The starting design was a 121-residue nanobody against TsaE, a tRNA threonylcarbamoyladenosine biosynthesis protein from the Parcubacteria group.

Target: MNLGDNNTFEVLPRNLAARRRYVSWPLFHFSNREANATMCSSMETITLTTTSASATQKAAHILAEELGVRSLPAKGALVLALEGDLGGGKTTFTQGFAKGLGIKDKIASPTFVLMKIYKISGLNTHFERFVHIDAYRLDHPHELVHLGWRDLARDPHNIILVEWASKVKKLIPKEAVHIQFAFVDKKTRTITVKA

Starting binder: EVQLVESGGGTVQPGGSLRLSCEVSGTISSAVLIGWDRQAPGKQRELVATIIFFRGRAYADSVKGRFAISRDKDKNTVYLEMNNLKPEDTAVYYCDVVQLVASPLDVIRSWGQGTQVTVSS

Co-folded model of the target and the binder:
Amino acid sequence: MNLGDNNTFEVLPRNLAARRRYVSWPLFHFSNREANATMCSSMETITLTTTSASATQKAAHILAEELGVRSLPAKGALVLALEGDLGGGKTTFTQGFAKGLGIKDKIASPTFVLMKIYKISGLNTHFERFVHIDAYRLDHPHELVHLGWRDLARDPHNIILVEWASKVKKLIPKEAVHIQFAFVDKKTRTITVKA
Amino acid sequence: EVQLVESGGGTVQPGGSLRLSCEVSGTISSAVLIGWDRQAPGKQRELVATIIFFRGRAYADSVKGRFAISRDKDKNTVYLEMNNLKPEDTAVYYCDVVQLVASPLDVIRSWGQGTQVTVSS
């Protein structure tokens, strides 16, 4: 057991004493001064307060790894609908998320081109493609439909992340994961995941 | 901290049905994934059904159309309904939950001791 570095996603052996709760089995950890995040959860809602871009990216990285590795094919794509203020951390989150899927490409918001599609490889997952959509400059939702939205959303091998999803609310599946971003100050963001 | 207790396993003939229950002690409001895994003798543990963020349900190909995962929020219980059971479904079934935590920012996976399902003629 590694006392000095327990910040990985690696699950400890499942002999359960450490996880089950017998998992008061120590996650000995030094206080984490750099990540600087707090969390509140209630009513199946998670609110994460981050005080750095790296904390936002780490949260997204962790989530993506978990969703990618422990995934089963649903009826359609896994859709993440990102909403909230300009500068609230949506693109920063997206960069960490893509990294957690093992995507090595440089991720920038496709604001002017609307959509970019990346191949997921090197991860043991049924997902094949990460689709990054930025609806910020979209005038009409039908533009997204004409680019093949319905086929993309129907394909269970896709993970689709939509920035500014409120612009295309009618197109977002009811089972989508909704993530609200808020700018608090220079360093601080809130990220709220709604069930 | 969360504790999970599975029940409802047993022995059944091929074609039979069982309903597994997972009673949750504690809160899972920070859950990213709720699911059922199974492990047959000599085999690796495999995920058979999930709920993602309390919404999206998905199933392994080997159980699609036969198994249904559901949750009763009021009873804080997760279910796996298993129909048209086959000998290949014989395994210990585990309920698990993956929760996001902070300090440090990480995930914690919790599971119970499991319940045995045996399908034999």

Every structure and outcome here was computed, and none was measured. Numbering is sequential along each chain, not an antibody scheme.

The binder's CDR2 set F53 against hydrophobic target residues L63, V177 and V193, while CDR3 lay along the target helix bearing K58, I62 and E66. Binder D37 and D96 formed salt bridges with target R70, and binder R71 with target E44.

## Step 1

The substitutions were S to T at position 29, A to G at 58, L to G at 105 and I to L at 108. Binder S29 had hydrogen-bonded to target S41, A58 and L105 had rested on a target loop and helix respectively, and I108 had grazed target R19.

Predicted call: no difference. G105 lost steady contact, but L108 reached target A18 and binder T50 bonded to the target's L72 backbone. Gains in the shifted pose may have offset the losses.

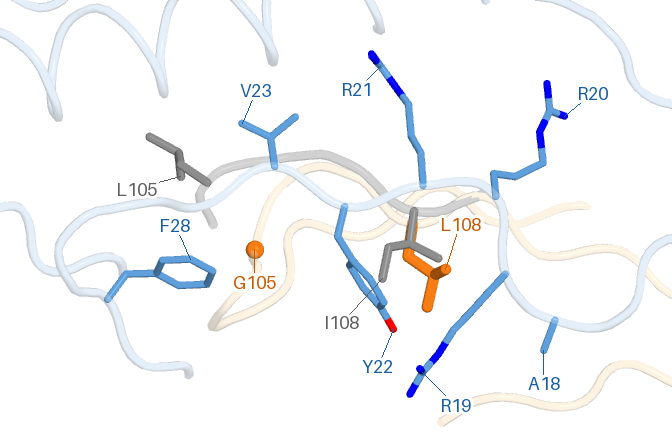
L to G at 105 and I to L at 108 near target A18 and R19, old binder overlaid on the new pose, with old side chains gray, new ones orange and target residues blue. In every panel, a dashed line is a polar contact in that particular model; a bond that most other predictions lack is treated as absent in the text.

## Step 2

This step changed F to Y at position 53, F to V at 54, V to I at 98 and R to V at 109. The old residues had touched, respectively, the target's hydrophobic patch, E44 and A195, E66, and R70.

Versus the incumbent, the variant was predicted to bind far worse. Y53 bonded to the target's E44 backbone and left L63 and V177, and binder D37 lost its salt bridge. The hydroxyl may have suited the nonpolar patch poorly.

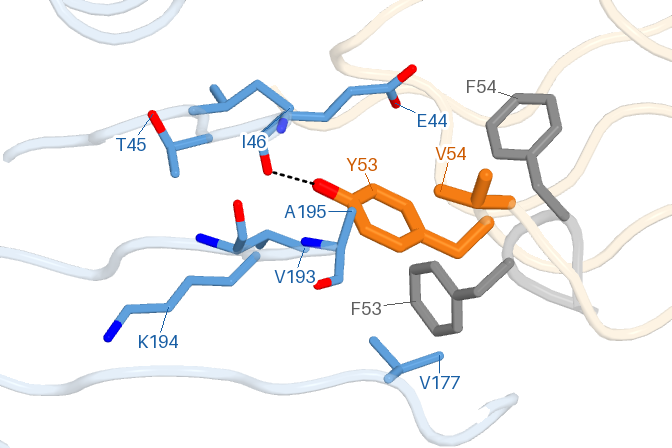
F to Y at 53 and F to V at 54, with target E44, V193 and A195.

## Step 3

S to A at position 30 came with Y to M at 59 and L to R at 105. Binder S30 had touched target I46, Y59 had brushed target L72 and P73, and L105 had met target L48, K58 and A59.

The predicted verdict was severe impairment. No reliable pose emerged, so repulsion between binder R105 and target K58 remained a guess.

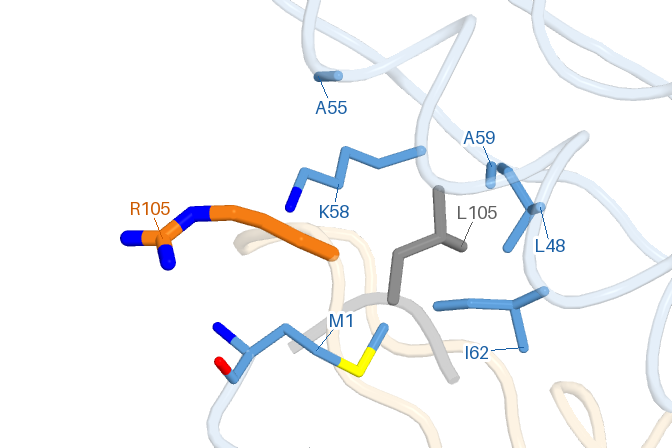
L to R at 105, with target L48, K58 and A59.

## Step 4

F to Y at position 53 was combined with A to G at 58 and Y to E at 59. Binder F53 had occupied the hydrophobic patch, and the others had bordered the target's L72–A74 loop.

Introducing these lowered predicted binding sharply. Binder E59 made a backbone bond with target P73, while Y53 bonded to the backbone of target T45 and I46 and again left L63 and V177. Hydrogen bonds apparently could not replace that packing.

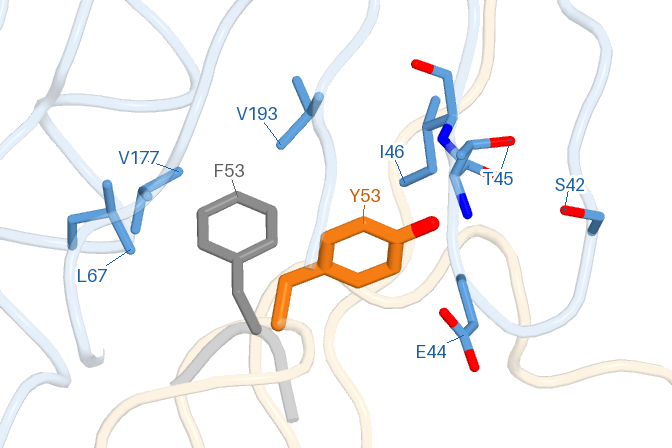
F to Y at 53, with target T45, I46 and V193.

## Step 5

The substitutions were L to V at position 33, G to Y at 56 and L to I at 105. Binder L33 had leaned on target R70 and L105 on target L48, K58 and A59; G56 had lacked a steady partner.

With these in place, predicted binding rose, and the variant became the incumbent. Y56 lay against target A74, A77 and L78 and bonded to the backbone of G76 and L78. V33 kept its partner, I105 added target A35–A37 and A55, and binder R109 gained a salt bridge with target E66. Filling unused space with an aromatic ring plausibly helped, though no substitution was tested alone.

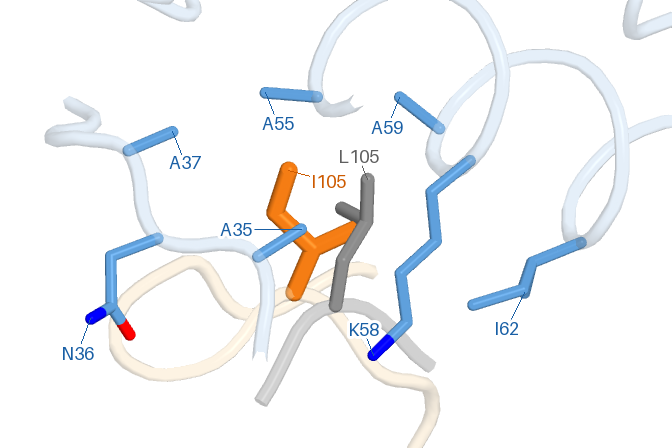
L to I at 105, with target A35, A55, K58 and A59.

## Step 6

This step changed Y to L at position 59, P to S at 104, R to N at 109 and S to G at 110. The first three had engaged target P73, E34 and E66 respectively; binder S110 had been free.

Predicted call: far worse. L59 kept the backbone bond, but N109 met target R14 and R70 instead of E66. Losing that charge pair probably contributed.

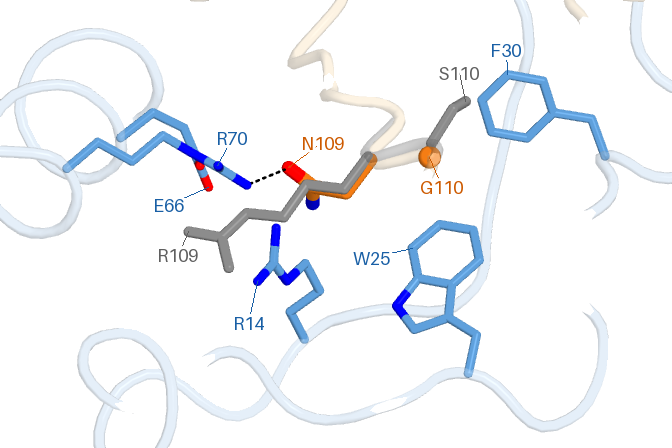
R to N at 109 and S to G at 110 near target R14, E66 and R70, old binder overlaid on the new pose.

## Step 7

S to D at position 29 accompanied S to T at 30 and I to M at 108. Binder S29 had hydrogen-bonded to target S41 and S42, S30 had made only glancing contacts, and I108 no lasting ones.

Versus the incumbent, modelled binding was far weaker. D29 and T30 merely skimmed the target strand around I46. The contacts explained this poorly, since the S41 bond had also vanished in step 1 without net cost.

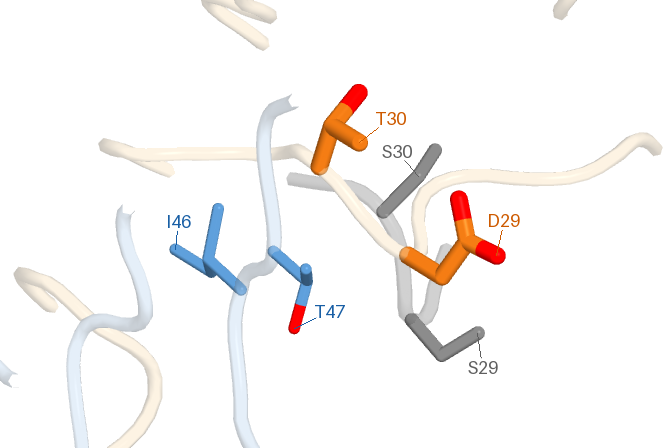
S to D at 29 and S to T at 30 near target I46 and T47, old binder overlaid on the new pose.

## Step 8

The substitutions were S to N at position 30, V to Y at 32, F to Y at 53 and L to H at 100. Binder V32 and F53 had shared target L63, while S30 and L100 had grazed target M39.

The computed verdict was a large impairment. Y53 kept its packing partners this time, and Y32 touched target L63 and E66, but binder Y59 lost its backbone bond. Burying polar groups against nonpolar surface may have been costly.

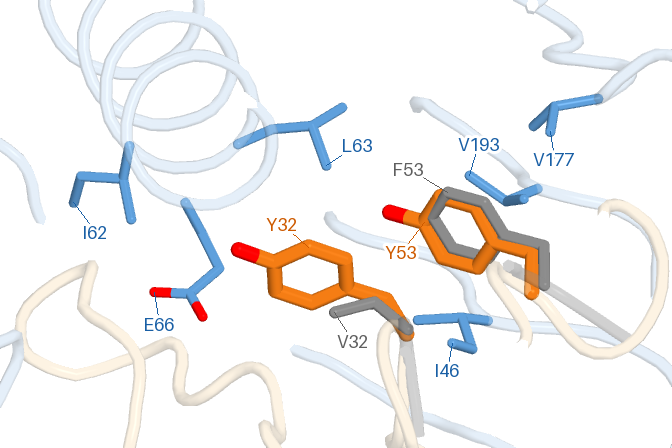
F to Y at 53 and V to Y at 32, with target L63, E66 and V177.

## Step 9

V to T at position 33 came with I to V at 34 and A to V at 58. Binder V33 had touched target R70, A58 had touched target L72 and A74, and I34 nothing consistently.

Introducing these greatly reduced predicted binding. Those contacts survived and T33 added a hydrogen bond to target R70, yet the pose moved and binder S29 lost its bonds. The local contacts offered no clear cause.

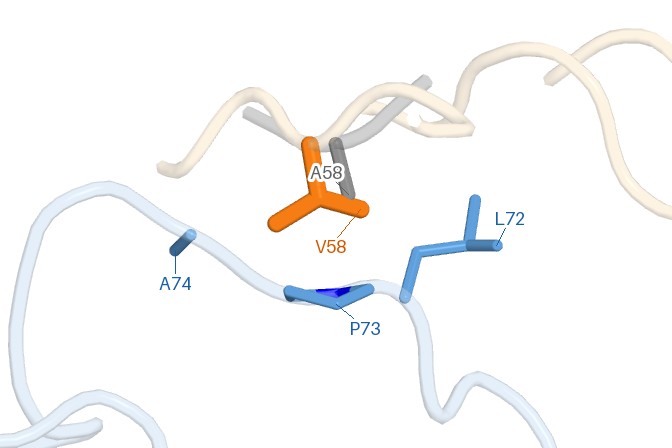
A to V at 58, with target L72, P73 and A74.

## Step 10

This step changed L to N at position 100, D to K at 106 and R to D at 109. Binder L100 and D106 had touched the target lightly, whereas R109 had paired with target E66.

With these in place, predicted binding fell steeply, and the binder could not be placed with confidence. An aspartate facing target E66 could have turned attraction into repulsion.

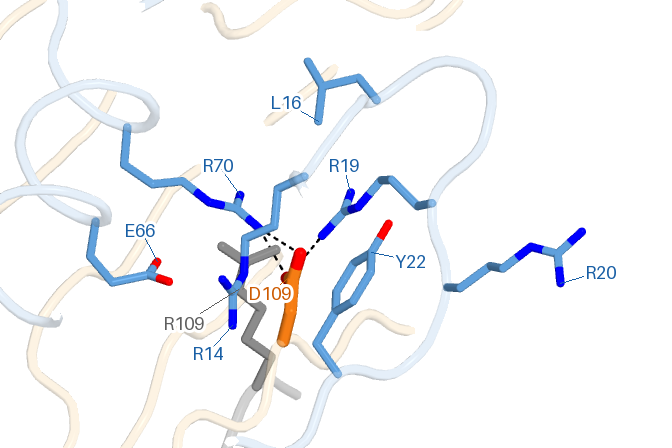
R to D at 109, with target E66 and R70.

## Step 11

The substitutions were I to F at position 34, F to R at 54, Y to F at 56 and L to Y at 100. Binder F54 had touched target A195 and Y56 had bonded to target G76 and L78; the others had made little or no contact.

Predicted call: far worse. Without a dependable pose, the missing hydroxyl at 56 and the new charge at 54 were only possible causes.

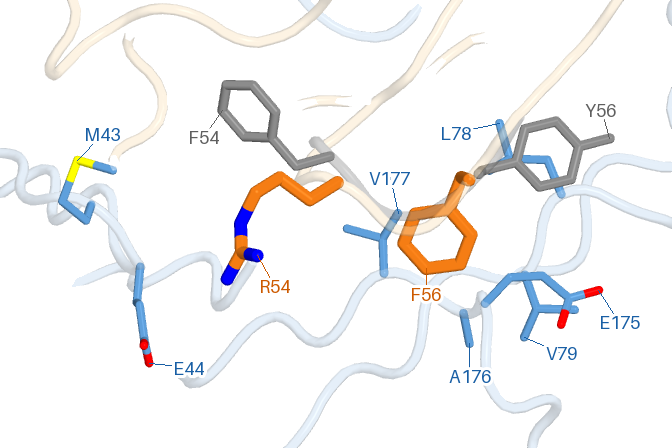
Y to F at 56 and F to R at 54 near target E44 and L78, variant overlaid on the earlier design's pose.

## Step 12

V to I at position 33 joined F to L at 53 and S to R at 103. Binder V33 had met target R70, F53 had covered target I46, L63, V177 and V193, and S103 had bonded to the target's A37 backbone.

Versus the incumbent, the variant was expected to bind worse. I33 added target E66 and L67, but L53 retained only target V177 and V193, and R103 found no stable partner. Leucine perhaps covered the patch less fully.

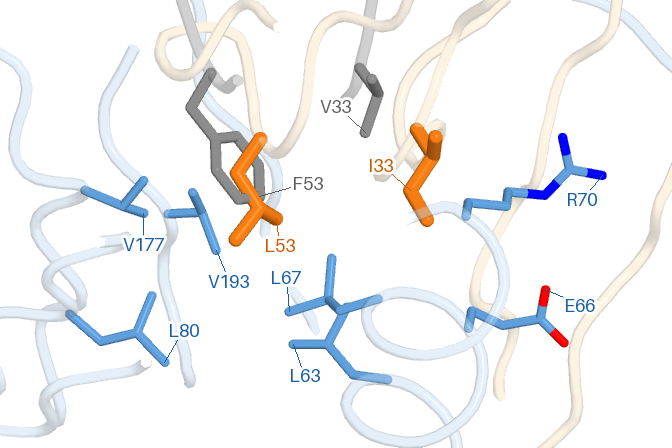
F to L at 53 and V to I at 33, with target L67, R70, V177 and V193.

## Step 13

This step changed S to N at position 30, A to I at 31, V to S at 98 and V to I at 107. Binder S30 and A31 had brushed target I46, V98 had touched target E66, and V107 target I62 and E66.

The predicted verdict was improvement, making this the incumbent. N30 bonded to the target's T47 backbone and S98 to target E66, while I31 stayed peripheral and I107 kept the same partners. The new bonds may have helped outweigh those that binder S29 lost as the pose shifted.

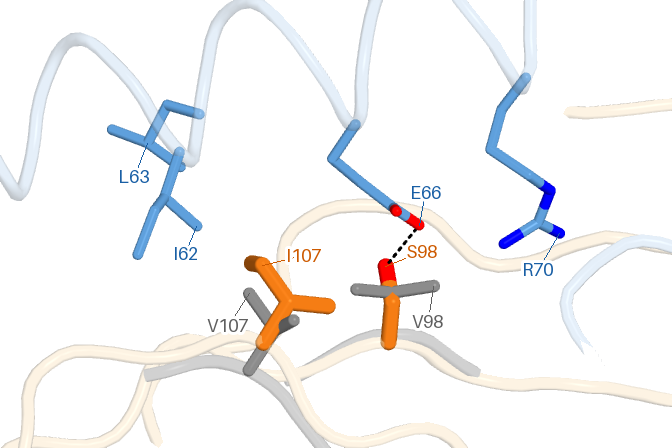
V to I at 107 and V to S at 98 near target I62 and E66, old binder overlaid on the new pose.

## Step 14

The substitutions were R to T at position 55, A to T at 58, A to V at 102 and P to D at 104. Binder R55 had bonded to the backbone of target K174, A176 and A195, and A58 had touched target L72 and A74; the others had been largely free.

Introducing these left predicted binding about level, and the incumbent stayed. T55, T58 and D104 bonded to target E175, L72 and K58 respectively, and V102 met target L48, possibly compensating for the arginine's bonds.

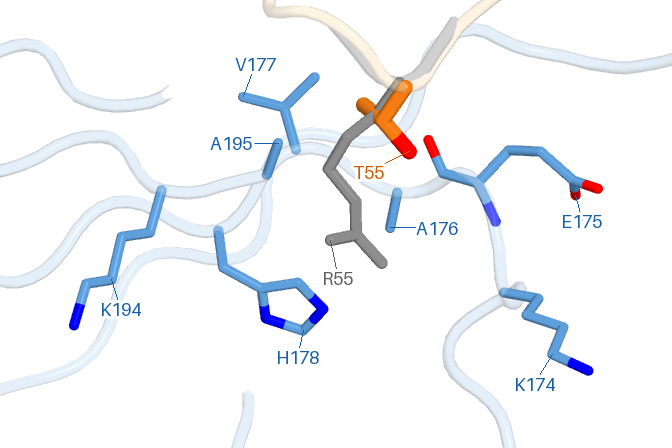
R to T at 55, with target K174, E175 and V177.

## Step 15

I to Y at position 31 came with F to H at 54, A to W at 58 and A to M at 102. Binder F54 had rested on target M43 and E44, and A58 on target L72 and A74; the others had made faint contact.

With these in place, computed binding fell sharply. W58 spread to target R70, S71 and F127, but binder Y56 lost target A74 and G76, and H54 moved to target A195. The bulky tryptophan may have displaced CDR2.

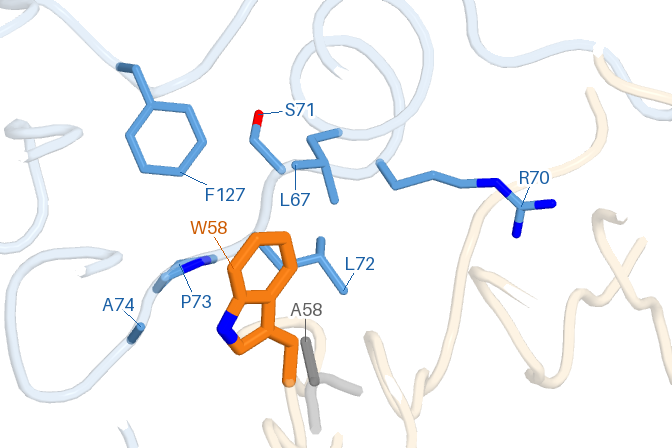
A to W at 58, with target R70, L72, A74 and F127.

## Resulting design

The step 13 design was the best overall, with a confidently modelled interface and far better predicted binding than the start. It carried V33, Y56 and I105 from step 5, plus N30, I31, S98 and I107.

Final binder: EVQLVESGGGTVQPGGSLRLSCEVSGTISNIVVIGWDRQAPGKQRELVATIIFFRYRAYADSVKGRFAISRDKDKNTVYLEMNNLKPEDTAVYYCDVSQLVASPIDIIRSWGQGTQVTVSS

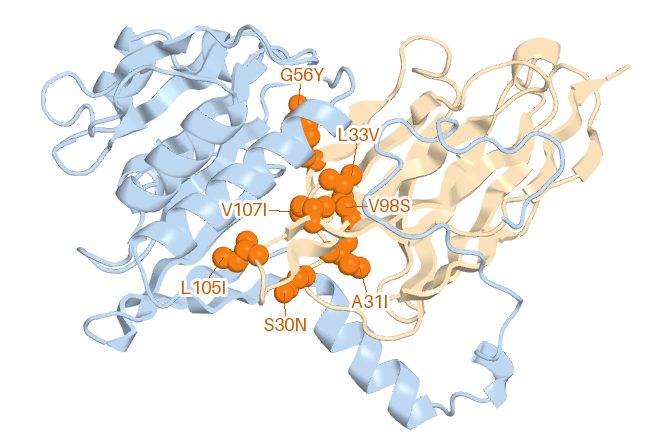
The final complex, target pale blue and binder pale orange, with side chains that differ from the start as orange spheres.

Because substitutions came in groups, preferences at single positions remained inferences. The predictions favored binder F53 on the target's I46, V177 and V193 patch, F54 beside it, and Y56 against target A74–L78. Along the target helix they favored aliphatic binder residues at 33, 100, 105 and 107, with S98 and R109 facing target E66 and D96 facing target R70. Binder N30 supplied a hydrogen bond to the target strand.

They disfavored variants that put tyrosine or leucine at binder position 53, arginine at 105 or tryptophan at 58, and every variant that replaced binder F54, L100 or R109.